Engineer: How does a nanobody grip a helical surface crowded with carboxylates, which are costly to strip of water, and offering only small nonpolar patches? The target is a bacterial TfoX/Sxy family protein.

Target sequence: MGDAGARYSDEVGVFADELLDTFAPLGEVTWKKMFGGAGVFVDGSMFGLIDTEAKLHLKADDSNREQFETAGGVKHGRMPYYSVPSEVLEDDDKLLSWAKTSAEIATG

Starting nanobody: QVQLQESGGGLVQAGGSLRLSCAASGSISKIRRWTWYRQAPGKQREWVATMTSGGSTYYASSVEGRFTLSRDNAKNTVYLQMNSLKPEDTAVYYCNLTIGWLEYWGQGTQVTVSS

Predicted starting complex, target first:
């Protein structure tokens, strides 16, 4: 937890830890601190990222991009990662389905 | 406040079966998922199985085909049916319940599989 002010960047780490439990069905999921956010990995391949505002993004390519765009997901800069809308984040059935596709893209 | 009570553990011979239960009590609202983990002495905690609120089930490869999740929503209880047990399944089994953004853990139930 950062102690310099009222808001703390450690929110990313707490969220990342929770995602490890959520994504356990996908394989060996880990995370690393990266530039104030976090990279989320399955079997050593990055399939997600958490930005500095603690917003989860998942890897996309031509096979799943439209799914994110239709649901209101936004591309993270020039990276092939799209934000996950709150509707999906709050429904583990949807979240696991979307993350499985991203994990396949990352490993595959 | 939510409390979890695991039950159904015990000593069983290899090839046998056990049924674990995890009952949630207290202020229970939107359940997101139920998860079983296990931990053998000297090893890291291992994910075993997950059931989402929608009823989808996922299993670790080491138990797939042998273990089955089910639930009774009226009782806020999840069950883990463990068949064809092996000595390698010997561990303390922990129930984890996620409600909203919070996780709750049971105290664990010992499963011992003798050869």
């Amino acid at each position: 937890m950062g102690d310099a002010g009222a808001r703390y960047s450690d929110e990313v780490g707490v969220f990342a830890d929770e995602l490890l439990d959520t994504f356990a069905p996908l394989g060996e999921v880990t995370w690393k601190k990266m530039f104030g956010g976090a990279g989320v990995f399955v079997d050593g391949s990055m399939f997600g990222l958490i930005d500095t505002e603690a917003k989860l993004h998942l890897k996309a390519d031509d096979s799943n991009r439209e799914q994110f765009e239709t649901a209101g997901g936004v591309k993270h800069g020039r990276m092939p990662y799209y934000s996950v809308p709150s509707e999906v984040l709050e429904d583990d059935d949807k979240l696991l389905s979307w993350a499985k596709t991203s994990a396949e893209i990352a490993t595959g | 406040q939510v409390q979890l009570q695991e039950s159904g553990g015990g000593l069983v011979q290899a090839g046998g079966s056990l049924r674990l239960s995890c009952a949630a009590s207290g202020s229970i609202s939107k359940i997101r998922r139920w998860t079983w983990y296990r931990q053998a002495p000297g090893k890291q905690r291992e994910w075993v199985a997950t059931m989402t609120s929608g009823g989808s089930t996922y299993y670790a490869s080491s138990v797939e085909g042998r273990f089955t999740l089910s639930r009774d929503n009226a009782k806020n209880t999840v069950y883990l049916q463990m068949n064809s047990l092996k000595p390698e399944d010997t561990a303390v089994y922990y129930c984890n319940l996620t409600i909203g953004w919070l996780e709750y853990w049971g105290q664990g139930t010992q499963v011992t599989v003798s050869s």

Analyst: Every structure and binding effect here is predicted rather than measured. Numbering runs sequentially along each chain, without an antibody scheme.

Engineer: Evaluate the effect of Thr52Val, Gly54Arg and Tyr58Lys, all in CDR2, on affinity.

Analyst: Predicted affinity decreases. In the starting binder, Thr52 and the Gly54 backbone hydrogen-bond to target Asp93, while Tyr58 rests against target Pro25 and Leu96. The variant cannot be placed reliably. Losing a hydroxyl and a ring may outweigh the added positive charge, but the mutations cannot be judged separately.

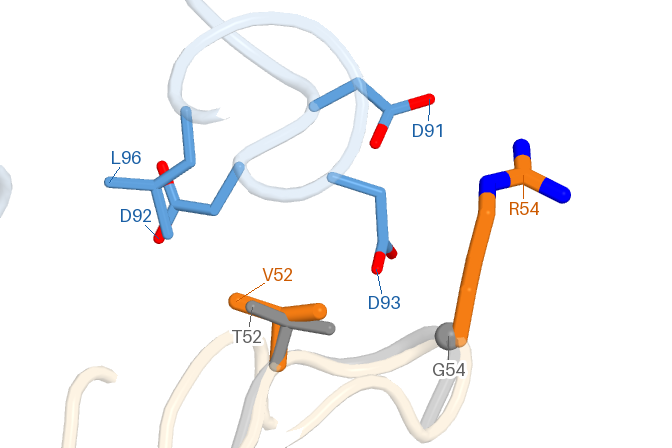
Thr52Val and Gly54Arg overlaid on the earlier pose near target Asp92 and Asp93, with old side chains gray, new ones orange and target residues blue. Each close-up shows one of several predicted models, with close polar atoms joined by dashes; the description keeps to bonds found in a majority of the models.

Engineer: Would Gly54Tyr, Ser56Lys and Trp101Tyr be a gain or a loss?

Analyst: A large predicted loss. Binder Gly54 and Ser56 both hydrogen-bond to target Asp93, and Trp101 in CDR3 lies against target Phe15. No dependable pose emerges afterward. Bulkier residues may crowd the aspartate, and the smaller ring may cover less surface.

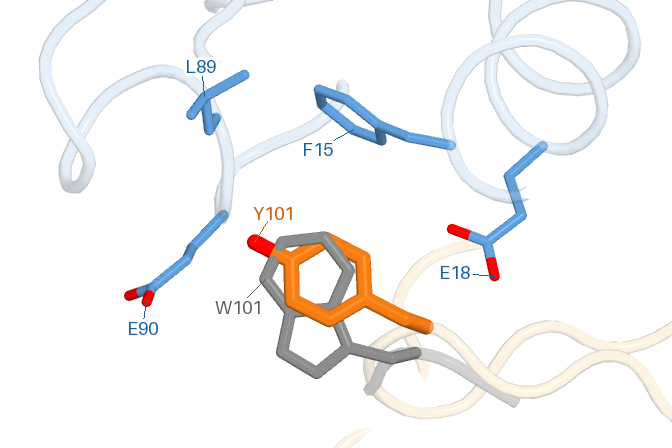
Trp101Tyr overlaid on the earlier pose, near target Phe15 and Glu18.

Engineer: How would you describe the impact of Arg32Lys, Trp34Met and Glu103Arg?

Analyst: Strongly positive, by prediction, and this variant becomes the current lead. Glu103 in CDR3 holds a negative charge beside target Asp21. Arginine replaces that repulsion with a salt bridge and also lies along target Asp17 and Glu18.

In CDR1, Arg32 has a salt bridge to target Asp92 and a hydrogen bond to the target's Leu89 backbone, whereas lysine only grazes them. Binder position 34 makes no lasting contact either way, and Gly54 loses its hydrogen bond. The charge reversal is a plausible explanation, though this variant does not isolate it.

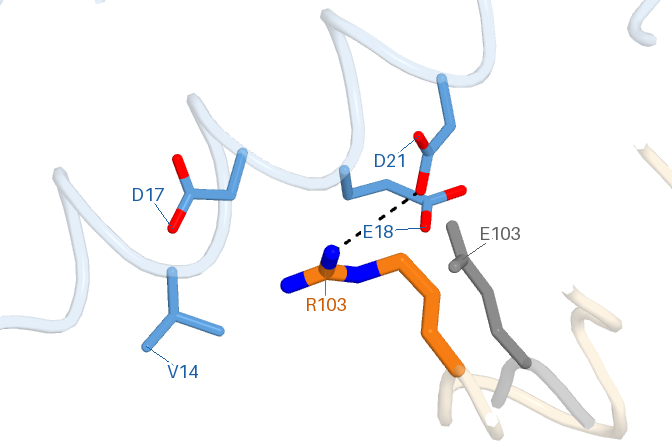
Glu103Arg beside target Asp17, Glu18 and Asp21.

Engineer: Does Tyr58Trp help or hurt?

Analyst: Neither, in the predictions, so tyrosine stays. Tryptophan keeps the contacts with target Pro25 and Leu96 and reaches target Lys100, while binder Gly54 regains its hydrogen bond. Either ring seems to cover this nonpolar patch adequately.

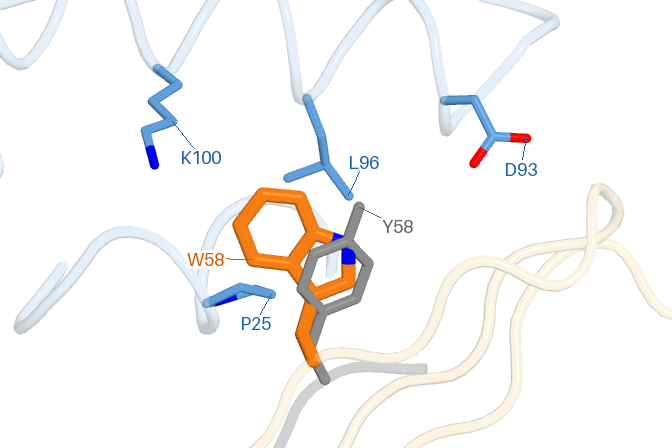
Tyr58Trp with target Pro25, Leu96 and Lys100.

Engineer: Evaluate the effect of Ser56Arg on affinity.

Analyst: Computed affinity falls sharply. The binder's serine hydrogen-bonds to target Asp93, and with arginine the binding arrangement becomes uncertain. Opposite charge is evidently not enough: a short hydroxyl side chain probably fits where a long one cannot.

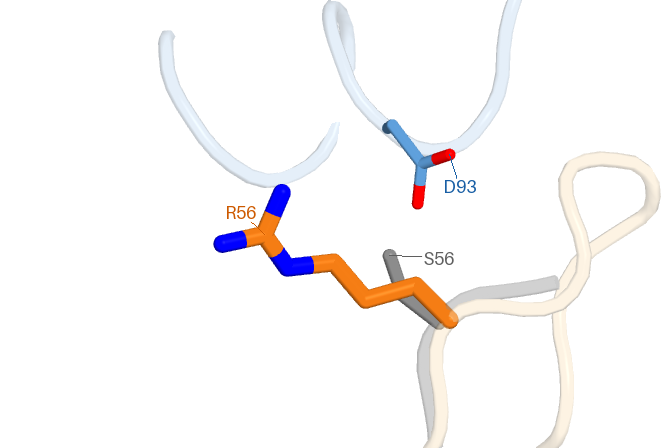
Ser56Arg beside target Asp93.

Engineer: Would Arg103Asn be a gain or a loss?

Analyst: A large loss, as modelled. Arginine's salt bridge to target Asp21 and its contacts with Asp17 and Glu18 disappear, and asparagine makes no lasting contact, presumably because it is short and neutral. Binder Gly54 recovers its hydrogen bond without compensating. This suggests that arginine contributes more than the mere removal of glutamate.

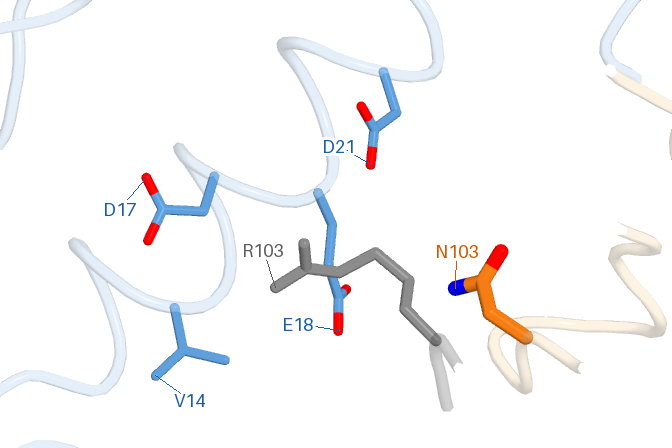
Arg103Asn with target Asp17, Glu18 and Asp21.

Engineer: How would you describe the impact of Arg33Tyr, Thr52Val and Arg103Lys?

Analyst: Very negative, the predictions suggest. In the current lead, Arg33 of CDR1 forms salt bridges with target Glu18 and Asp92 and hydrogen-bonds to target Thr22. Binder Thr52 bonds to target Asp93, and Arg103 pairs with target Asp21. The variant has no trustworthy placement. It removes a charge, removes a hydroxyl and shortens a basic side chain, any of which could matter.

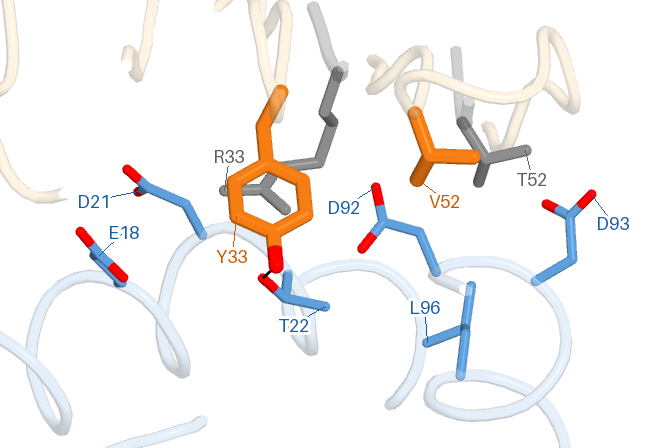
Arg33Tyr and Thr52Val near target Glu18, Thr22, Asp92 and Asp93.

Engineer: Does Ile31Phe help or hurt?

Analyst: It helps predicted binding and joins the current lead. Neither side chain at this CDR1 position touches the target consistently. Binder Gly54 regains its bond to target Asp93, and binder Arg103 loses contact with target Asp17. That bond also returns in variants that do not improve, so the contacts do not explain the gain.

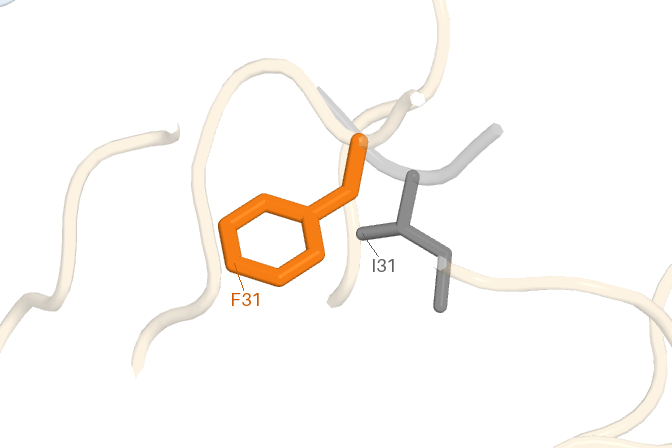
Ile31Phe, with no target residue close enough to draw.

Engineer: Evaluate the effect of Lys30Asn, Lys32Arg and Arg33Trp on affinity.

Analyst: Expected affinity drops steeply. Binder Lys30 has no stable contact, but Lys32 and Arg33 both pair with target Asp92 in the current lead, and Arg33 also bonds to target Thr22. The variant's pose is unresolved. Since the starting design accommodates Arg32, suspicion falls more on the lost positive charges or tryptophan's bulk.

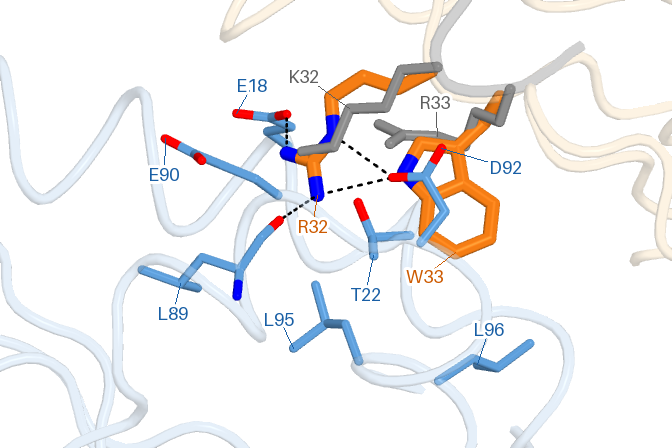
Arg33Trp and Lys32Arg near target Thr22, Leu89 and Asp92.

Engineer: Would Phe31Ile, Met34Trp and Tyr58Asn be a gain or a loss?

Analyst: A heavy computed loss. The first two restore starting residues at positions with no steady target contact. The third replaces the ring against target Pro25 and Leu96 with a small amide, probably a poor partner for them. No reliable complex results, and undoing Ile31Phe may share the blame.

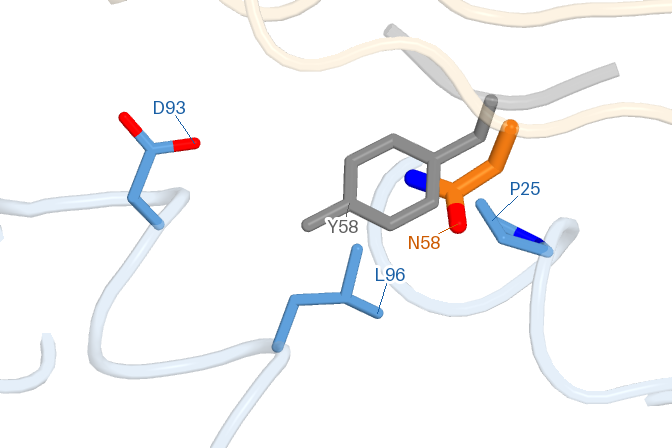
Tyr58Asn with target Pro25, Asp93 and Leu96.

Engineer: How would you describe the impact of Tyr58Val alone?

Analyst: Strongly negative, as predicted. Tyrosine spans target Pro25 and Leu96, whereas with valine the binder finds no convincing position. Being nonpolar appears insufficient here, perhaps because valine lacks a ring's reach and flat face.

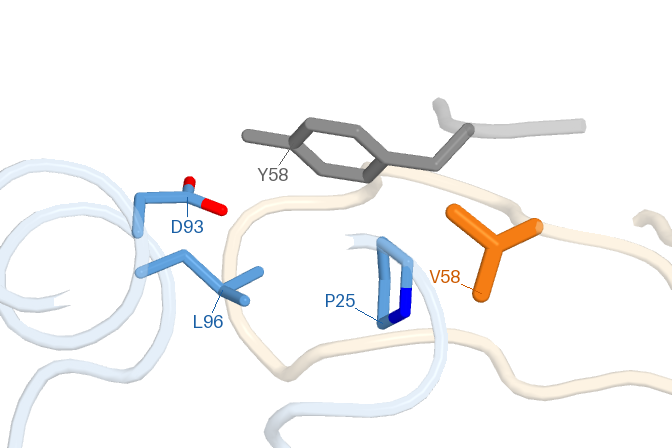
Tyr58Val near target Pro25 and Leu96.

Engineer: Do Thr52Arg, Ser56Thr and Tyr58Thr help or hurt?

Analyst: They hurt predicted binding badly. Binder Thr52 and Ser56 supply hydroxyls to target Asp93, and Tyr58 covers the neighboring nonpolar patch. The new contacts are too uncertain to describe. Losing the ring could be enough, so this says little about whether threonine suits position 56.

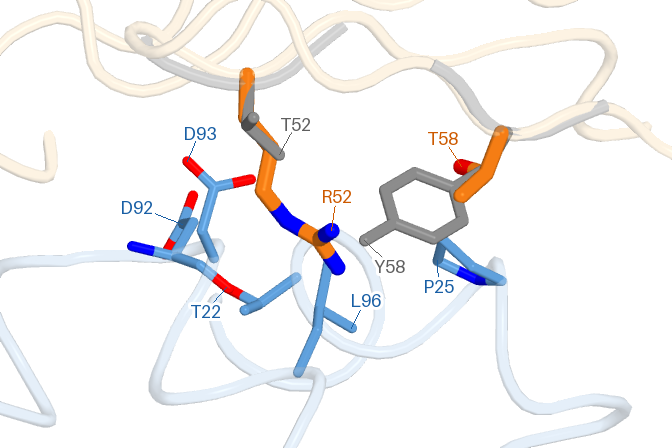
Thr52Arg and Tyr58Thr overlaid on the earlier pose, near target Pro25, Asp92, Asp93 and Leu96.

Engineer: Evaluate the effect of Arg33Lys, Thr50Pro and Tyr58Asn on affinity.

Analyst: Modelled affinity decreases greatly. Binder Arg33 engages target Asp21, Thr22 and Asp92, Thr50 in CDR2 brushes target Pro25, and Tyr58 lies against that proline. The variant has no well-defined pose. Lysine offers fewer hydrogen-bonding options, proline may distort the backbone, and the ring is gone again, so no single cause stands out.

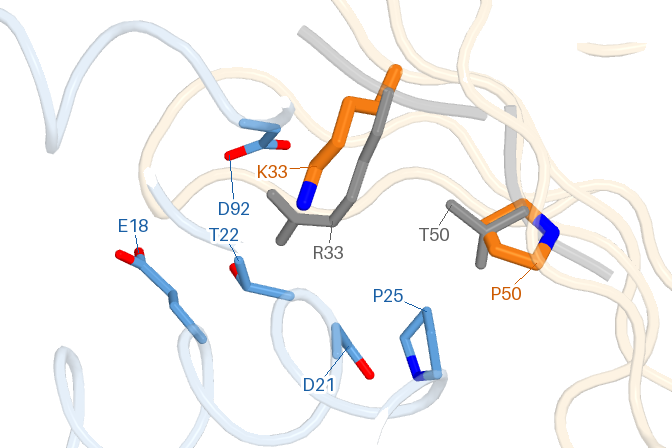
Arg33Lys and Thr50Pro overlaid on the earlier pose, near target Thr22, Pro25 and Asp92.

Engineer: Would Lys32Thr be a gain or a loss?

Analyst: A large predicted loss. The binder's lysine forms a salt bridge with target Asp92, and with threonine the complex cannot be modelled with confidence. Both arginine and lysine can make that bridge, so length and positive charge probably matter here.

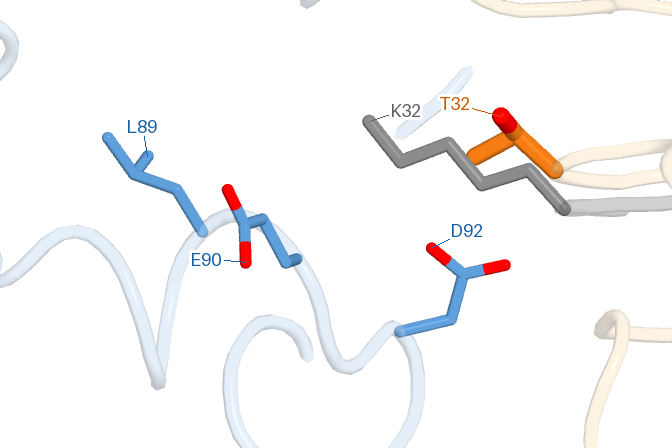
Lys32Thr near target Leu89, Glu90 and Asp92.

Engineer: How would you describe the impact of Thr50Phe?

Analyst: Negligible, going by the predictions, so threonine stays. Where threonine only skims target Pro25, phenylalanine sits against both Pro25 and Leu96. However, target Asp21 loses its contact with binder Arg33 and its hydrogen bond with framework Tyr37. The gains and losses may cancel.

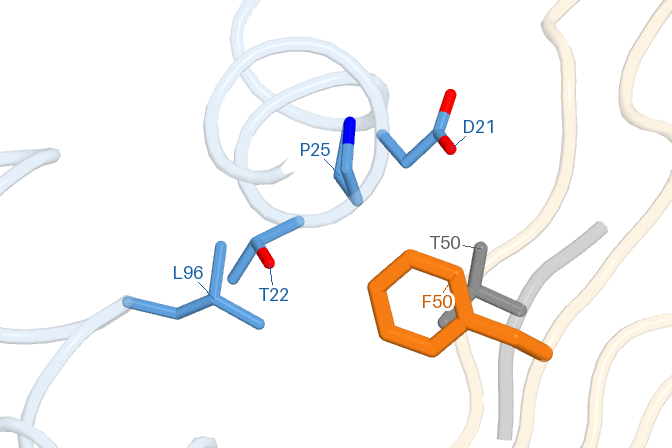
Thr50Phe with target Asp21, Pro25 and Leu96.

Engineer: Does Tyr58Ser help or hurt?

Analyst: It hurts computed binding severely. The ring against target Pro25 and Leu96 is removed, and no credible pose remains. Serine keeps a hydroxyl, which suggests that tyrosine's value lies mainly in its ring.

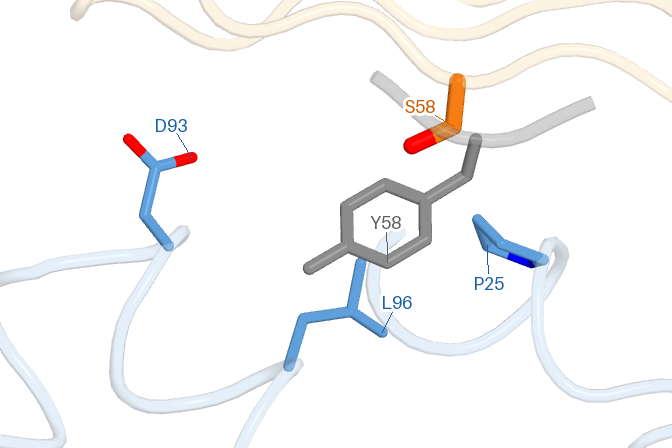
Tyr58Ser near target Pro25 and Leu96.

Engineer: Which design is best overall?

Analyst: The one carrying Ile31Phe, Arg32Lys, Trp34Met and Glu103Arg. It is predicted to bind far better than the start, with moderate confidence in its interface.

Final sequence: QVQLQESGGGLVQAGGSLRLSCAASGSISKFKRMTWYRQAPGKQREWVATMTSGGSTYYASSVEGRFTLSRDNAKNTVYLQMNSLKPEDTAVYYCNLTIGWLRYWGQGTQVTVSS

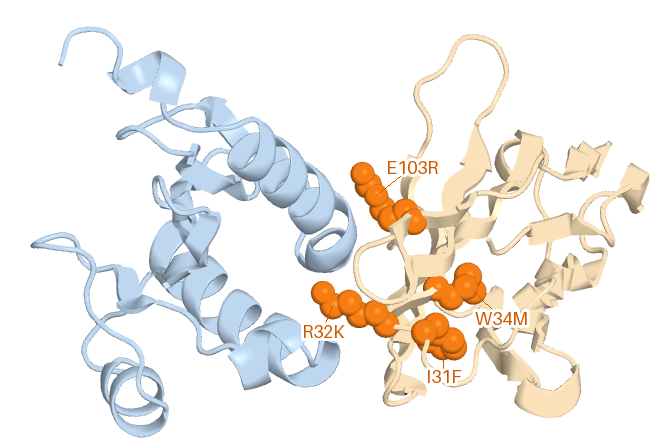
The whole final complex, with the target pale blue, the binder pale orange and side chains that differ from the start as orange spheres.

Engineer: What does this target want from a binder?

Analyst: The predictions favor long, basic side chains at binder positions 32 and 33, facing target Asp92. They also favor arginine at binder position 103 near target Asp21, although it is not among the final model's steady contacts. Around target Asp93, they favor the binder's small hydrogen-bond donors: Thr52, Ser56 and the Gly54 backbone.

Binder position 58 does best with an aromatic ring, tyrosine or tryptophan, over target Pro25 and Leu96. Framework Tyr37 and Trp47, never varied, meet target Asp21 and the Ala24 and Pro25 pair respectively, while binder Trp101 rests on target Glu18. Binder Phe31 is favored for reasons the contacts leave open.

The predictions argue against shrinking position 58, putting short neutral residues at 32 or 103, and placing arginine at 56. Even on this acidic surface, positive charge appears to pay only where the side chain fits.